The target is a PilZ domain-containing protein from Oceanospirillales.

Target sequence: MNQERRQYFRIDGKVAVDYKVITEDEMQHGRLPTQFQVSPFFLLLTQLQEFSHDSSYQLRKIAQRDPLVASYLENMNNKIDAIAHAIAKSDVEFENLSTQKINLSEGGMSFFSKESIPENSYLALKVVFEETYTGLLIYGQVLYSGEEEEDGQYKIGIEFSDMPESSRLIVARYILTSQARDRQLNDEQY

Starting minibinder sequence: SREMIDFALRIFKEYVEEVKREGKLTEEGVDKVFDKLDDIKEDIDDDLDEEEIFDIFFDILDEYLR

Folding the sequences together gives this model.
Amino acid sequence: MNQERRQYFRIDGKVAVDYKVITEDEMQHGRLPTQFQVSPFFLLLTQLQEFSHDSSYQLRKIAQRDPLVASYLENMNNKIDAIAHAIAKSDVEFENLSTQKINLSEGGMSFFSKESIPENSYLALKVVFEETYTGLLIYGQVLYSGEEEEDGQYKIGIEFSDMPESSRLIVARYILTSQARDRQLNDEQY
Amino acid sequence: SREMIDFALRIFKEYVEEVKREGKLTEEGVDKVFDKLDDIKEDIDDDLDEEEIFDIFFDILDEYLR
Repeated sequence: MNQERRQYFRIDGKVAVDYKVITEDEMQHGRLPTQFQVSPFFLLLTQLQEFSHDSSYQLRKIAQRDPLVASYLENMNNKIDAIAHAIAKSDVEFENLSTQKINLSEGGMSFFSKESIPENSYLALKVVFEETYTGLLIYGQVLYSGEEEEDGQYKIGIEFSDMPESSRLIVARYILTSQARDRQLNDEQY
Repeated sequence: SREMIDFALRIFKEYVEEVKREGKLTEEGVDKVFDKLDDIKEDIDDDLDEEEIFDIFFDILDEYLR
């Protein structure tokens, strides 16, 4: 491990970030934030993340006994994924996104805000990943609110609160796929 | 933590299946990668963060890619 590269937030991505400052009493540990009016389809897409996680291992076990059945089931999953992506592309939650680059880890993220947010504030966040048409609802607490940047924005760093498995899966998959992409780009360079 | 390592391993195995579906790994390759991953997880430092754990797993996977 190169100790000189101790950056906590190492993953770049273009995402839309919306937040609301909340009180500690409003934060429900281990649950999705309720402070956003999201489409019913946004919630369904979050639930589908849990189903996708479970099915890959099961398909491998099925393939060992009957490859034809496993292939058929994989095709069905692919059809469901294609339908979900098509619906997501047309859903209001995923249209006309104002994206930014963020840094993300399993325990927190940083993003830019037009307003300063005091340290130790509690936030509900809605994060929409442009690349995958995936939404994340998560609670956090402000660790750092930077000084105003030249463009009038403030860098806000947050620590995530405990979250349901669906949110953990979204964060972990984003980190993993970002690392895979970064490793592939490095291999293609001279 | 051991729980985070187990979680990361489950996520990474899902990715390995995707790599196979892309044609970059054979069924035998998946079995060998999974065995290697299961063996090494016992030696992974409990203090590592998720990104560091994934890097270890990627180093293993890279040995079996076509």

Every structure here, and the effect of every mutation, is inferred from a model's predictions rather than measured.

What happens when the binder takes F7->I + R10->D + E27->L + E50->K, across its three helices? The calculation strongly disfavors the set. In the starting design, F7 rests on target R168, L169 and A172, binder R10 hydrogen-bonds to target H53, E27 pairs with target R60, and E50 lies against target E106 and A172. The variant cannot be placed reliably, and no single mutation can be blamed.

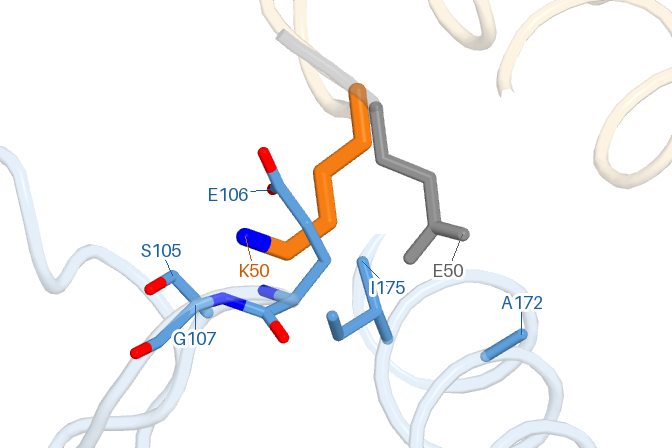
E50->K on the starting design's pose, near target E106, A172 and I175, with the old side chain gray, the new one orange and target residues blue. Only one of the repeated predictions is pictured each time, with dashes for its possible hydrogen bonds; the discussion ignores those that don't recur across predictions.

How does F58->I fare alone? It is expected to be a much weaker binder. From the third helix, F58 covers target L176, Q179, A180 and R183, and with isoleucine the model finds no dependable arrangement. Both side chains are hydrophobic, so the ring's breadth and shape probably matter.

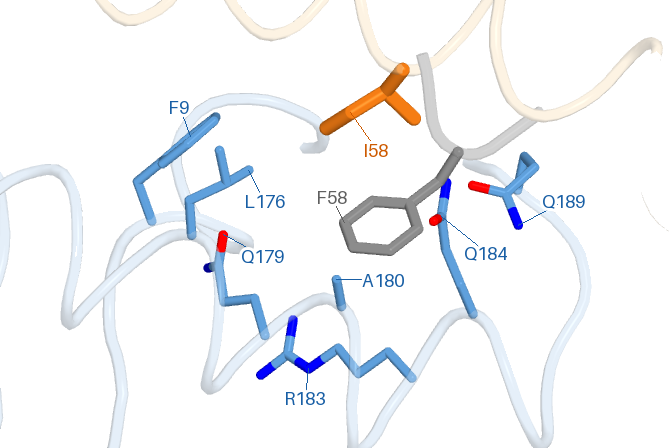
F58->I beside target L176, Q179, A180 and R183.

And E50->L, in the same helix? This mutation is predicted to strengthen binding, and it becomes the running best. Leucine keeps the contacts with target E106 and A172 without setting one negative charge beside another, the likely source of the gain. Elsewhere, binder E3 picks up a salt bridge to target R168.

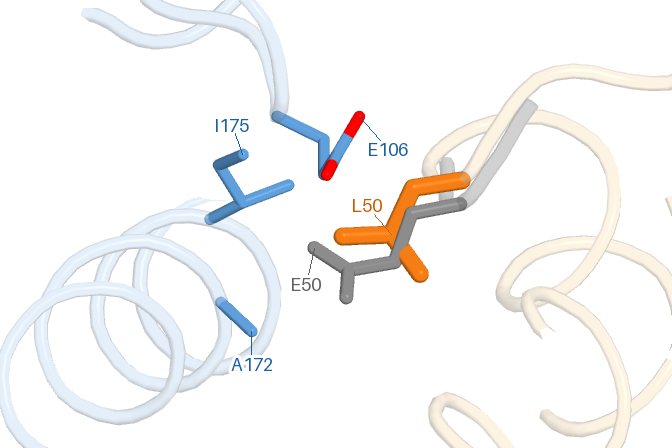
E50->L with target E106, A172 and I175.

Does D62->E, late in the third helix, make a difference? Predicted binding is about the same, so the running best stays. Either acid forms a salt bridge with target R183, whose flexible side chain can presumably accommodate both lengths.

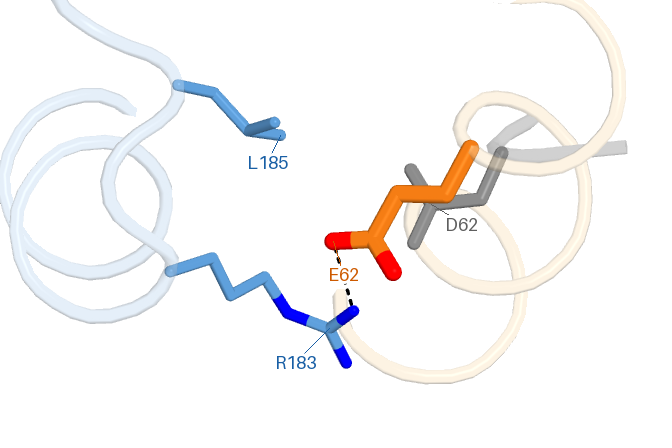
D62->E near target R183 and L185.

What of R21->G + D49->S + E51->T + F54->N? The calculation has no real preference, and the set is not kept. Glycine gives up the first helix's contact with target E74, while S49, in a loop, only brushes target E106. In the third helix, T51 retains the backbone hydrogen bond to target Q179. N54 loses the ring's contact with target I175 but hydrogen-bonds to Q179, and binder L50 now reaches I175. Losses and gains may be cancelling.

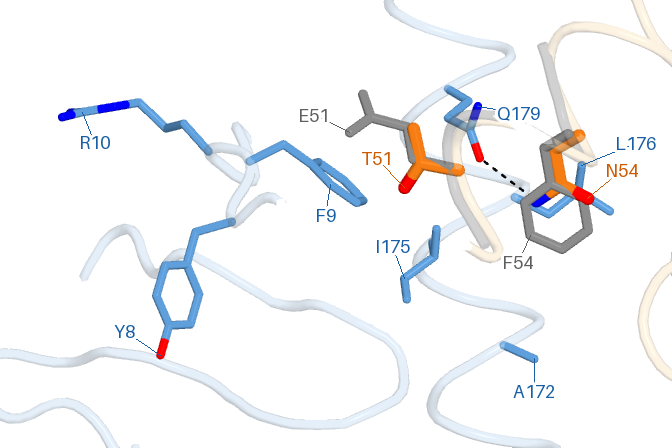
F54->N and E51->T among target I175, L176 and Q179.

Where does F7->W + D49->Y + F58->R + D59->Q lead? By the model, this variant is far less likely to bind. W7 keeps the old ring's contacts and adds a hydrogen bond to target E165, and Y49 hardly meets the target. R58, however, holds only target A180, and Q59 loses the salt bridge to target R183. Binder E3 and R10 lose their salt bridges too. Given the earlier result at position 58, that change is a plausible culprit, though it is not isolated here.

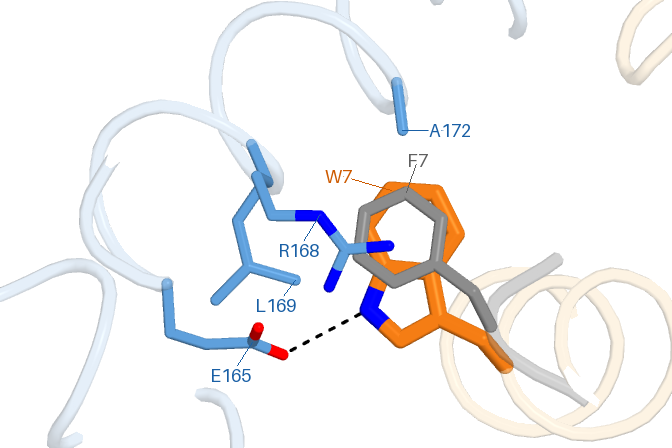
F7->W against target E165, R168, L169 and A172.

What does E51->S do by itself? It leaves predicted binding essentially unchanged and is set aside. Serine keeps the backbone hydrogen bond to target Q179, adds another bond to it and touches target R10. A backbone bond needs no particular side chain, which may explain the tolerance.

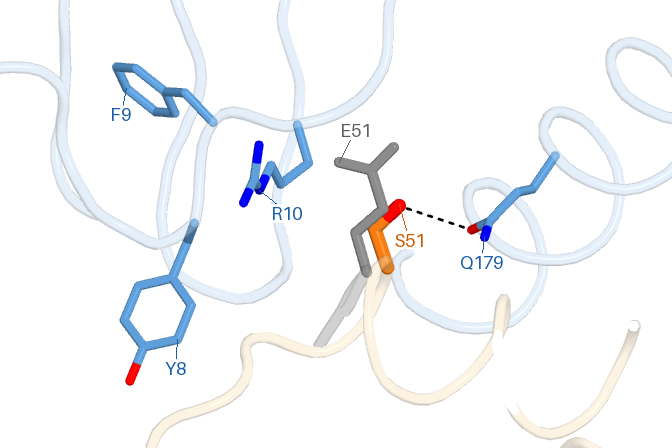
E51->S near target R10 and Q179.

Suppose the binder takes E3->A + R21->Q + E52->S + F58->I? The combination is predicted to weaken binding. A3 drops the first helix's salt bridge to target R168, Q21 still touches target E74, and position 52 makes no lasting contact before or after. This time I58 reaches the same target residues as the ring did. A poorer fit there or the missing salt bridge could be responsible, since touching the same neighbors need not mean fitting them equally well.

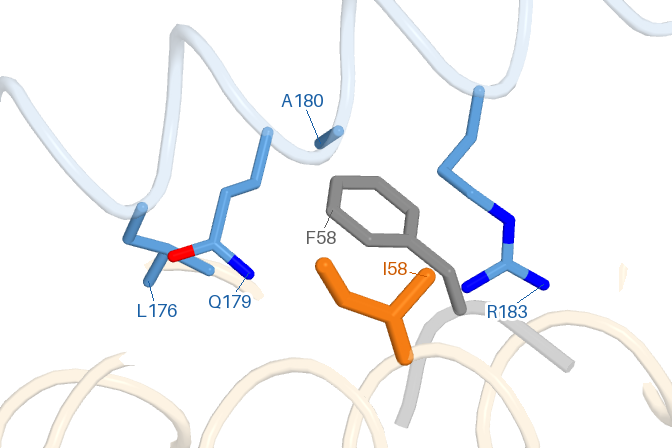
F58->I with target L176, Q179, A180 and R183.

How does the calculation judge F58->Q? It disfavors the mutation heavily and cannot settle on a bound structure. Glutamine is polar and flexible, probably a poor substitute for a flat ring lying across target L176 and A180.

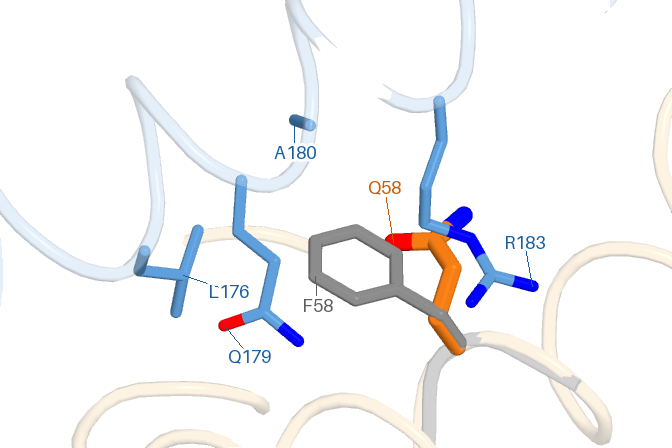
F58->Q on the running best's pose, beside target L176, Q179, A180 and R183.

What follows from E3->G + R10->K + F34->H + E51->D? The variant is about as likely to bind as the running best, by the model, and does not replace it. G3 and K10 give up salt bridges to target R168 and E165, though K10 still hydrogen-bonds to target H53. In the second helix, H34 touches target R60 as phenylalanine did. D51 gains a salt bridge to target R10 but, along with binder D49, sits near the like charge of target E106. The two lost bridges appear dispensable, at least in this company.

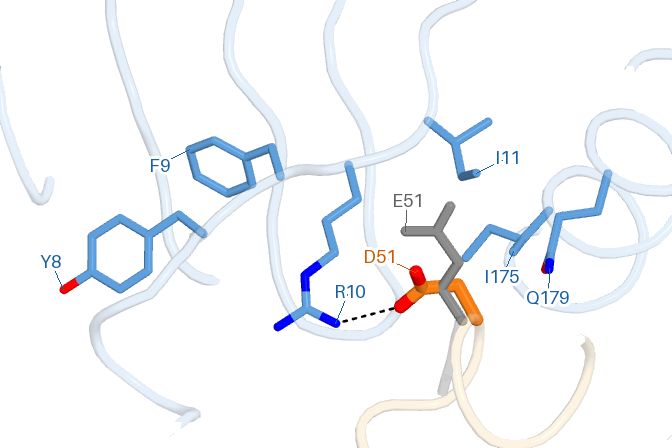
E51->D near target R10, I11 and Q179.

Now what about E17->L + K20->Y + E27->D + D55->S? This design is expected to be a stronger binder and becomes the running best. In the first helix, L17 trades a salt bridge with target R60 for packing against target S56 and Y57, while Y20 lies on R60, where lysine made no lasting contact. In the second, D27 keeps the salt bridge to R60 and adds a backbone hydrogen bond to it and a hydrogen bond to target Q64. Binder F34 also meets Y57. In the third, S55 largely lets go of target Q179 and R183. Broader packing around Y57 and R60 plausibly outweighs the lost polar contacts, but the credit belongs to the set.

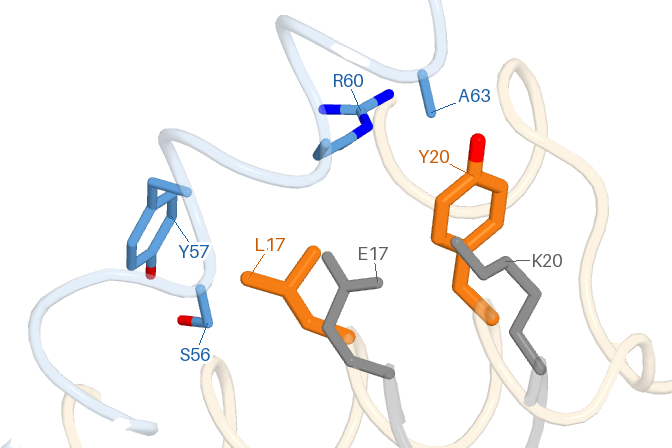
E17->L and K20->Y with target S56, Y57, R60 and A63.

How does M4->Q + I11->V + K13->G + D62->E compare? It is disfavored by the calculation. Along the first helix, Q4 hydrogen-bonds to target E106 where methionine packed, the shorter V11 touches target A172 instead of L169, and G13 loses a faint contact with target Y57. E62 still pairs with target R183. Elsewhere, binder L17 leaves Y57 and binder D27 loses its bonds to target R60. Since D62->E was neutral earlier, suspicion falls on the first helix, which glycine may also loosen.

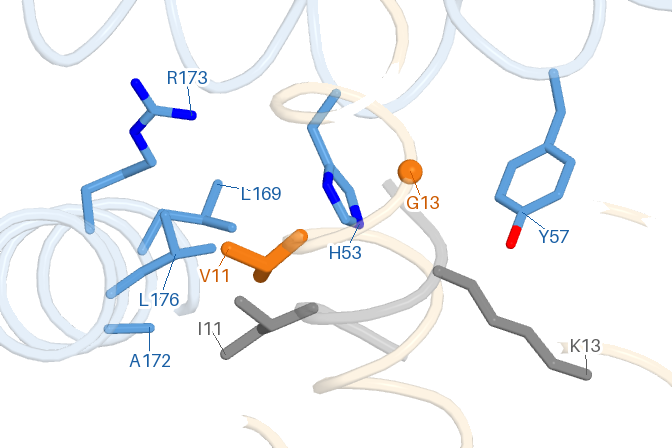
I11->V and K13->G near target Y57, L169 and A172.

What is the effect of F7->L + F12->I + K13->R + F58->N? Binding is predicted to weaken sharply. L7 no longer reaches target R168, I12 leaves target L176, and N58 retains only target R183. R13 gains a salt bridge to target D54, but the whole binder shifts, and binder R10 parts from target E165. Removing these aromatic rings together probably takes away surface that holds the binder in place.

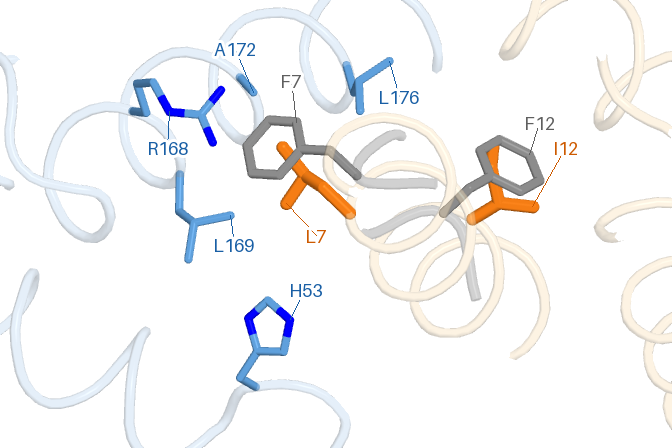
F7->L and F12->I with target R168, L169, A172 and L176.

And F12->Y on its own? The calculation is indifferent, so phenylalanine stays. Either ring rests on target L176, which suggests there is room for the added hydroxyl but no benefit from it.

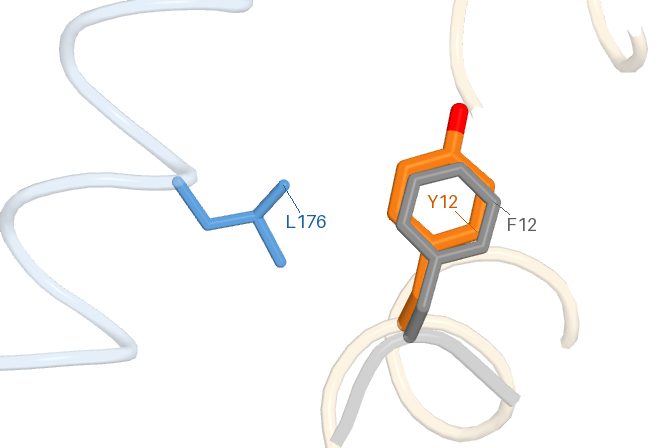
F12->Y beside target L176.

Does E51->D alone change anything? Expected binding barely moves, and the running best stands. The shorter acid loses its packing on target I11 and Q179 but keeps the backbone bond to Q179. Binder F54 slips off Q179, while binder S55 gains hydrogen bonds to Q179 and target R183, perhaps in compensation.

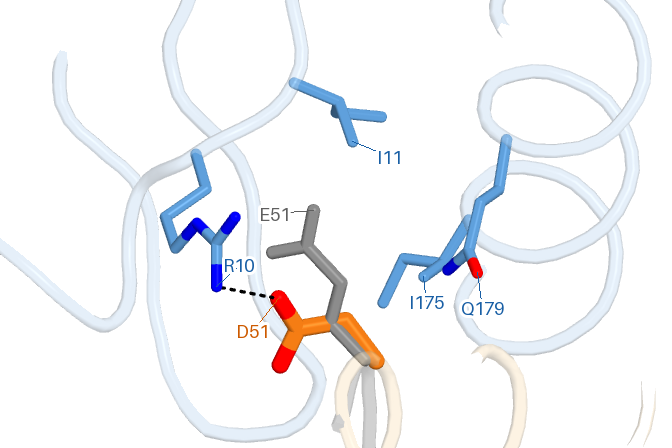
E51->D near target R10, I11 and Q179.

What does F54->T bring? The model makes this variant less likely to bind. The ring spans target I175, L176 and Q179, whereas threonine packs only on L176 and hydrogen-bonds to Q179. Binder I11 also moves from target L169 to A172. Lost hydrophobic cover may be the cost. Still, asparagine was tolerated here alongside other mutations, when binder L50 reached I175, so the need for a ring seems to depend on context.

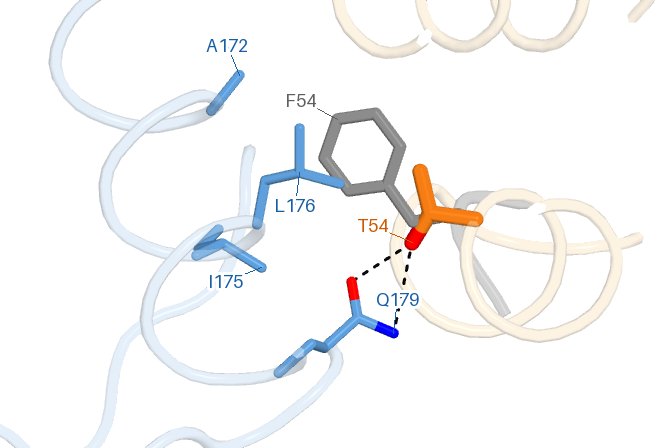
F54->T with target A172, I175, L176 and Q179.

How about E14->D, in the first helix? It is predicted to bind much as before and is not carried forward. Aspartate loses the salt bridge to target R173 but hydrogen-bonds to target H53. Binder E18 takes over the pairing with R173, which may be why the change costs so little.

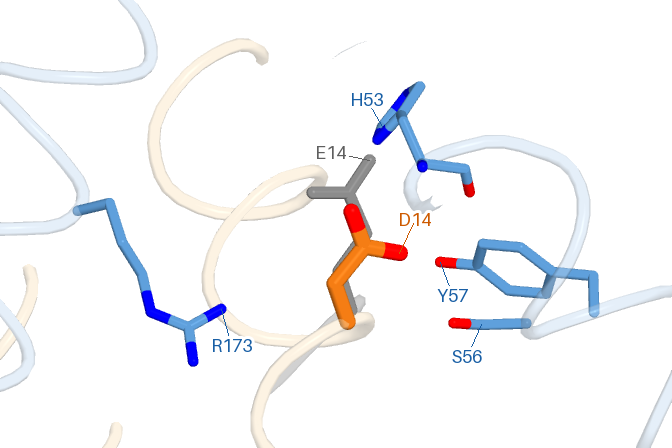
E14->D near target H53 and R173.

What comes of reversing a charge with E51->K? It is neither favored nor disfavored, and glutamate remains. Lysine gives up the packing on target I11 and Q179, yet the backbone hydrogen bond to Q179 persists, as it has with every residue tried here. The main chain seems to do this position's work.

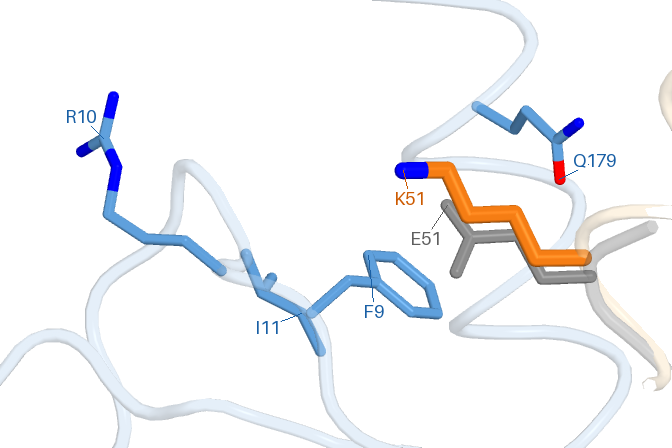
E51->K near target R10, I11 and Q179.

The best design overall carries E50->L together with E17->L + K20->Y + E27->D + D55->S. It is expected to be a much stronger binder than the starting design, and the model is confident of its interface.

Final sequence: SREMIDFALRIFKEYVLEVYREGKLTDEGVDKVFDKLDDIKEDIDDDLDLEEIFSIFFDILDEYLR

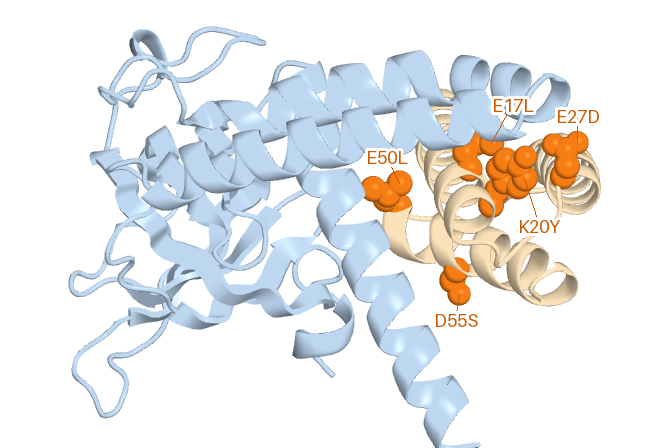
The final complex, with the target pale blue, the binder pale orange and the side chains that differ from the start as orange spheres.

So what does this target want from a binder? The predictions favor broad hydrophobic cover along the target helix running from R168 to R183. Binder F58 is the clearest case, since every variant replacing it is disfavored. F54 is preferred to threonine, and position 12 accepts phenylalanine or tyrosine. F7 and I11 also lie on this helix, though they were changed only within disfavored sets. At position 50, beside target E106 and A172, leucine is favored over an acid.

On the target's other contact helix, around Y57, R60 and Q64, the favored design combines packing from binder L17, Y20 and F34 with acids at positions 27 and 31. Polar positions allow more freedom: binder 14 and 62 take either acid, and 51 accepts varied side chains while its backbone bonds to target Q179. The predictions argue against a smaller or polar residue at 58, against stripping several aromatic rings at once, and against a negative charge at 50. New hydrogen bonds or salt bridges cannot be counted on to repay lost packing.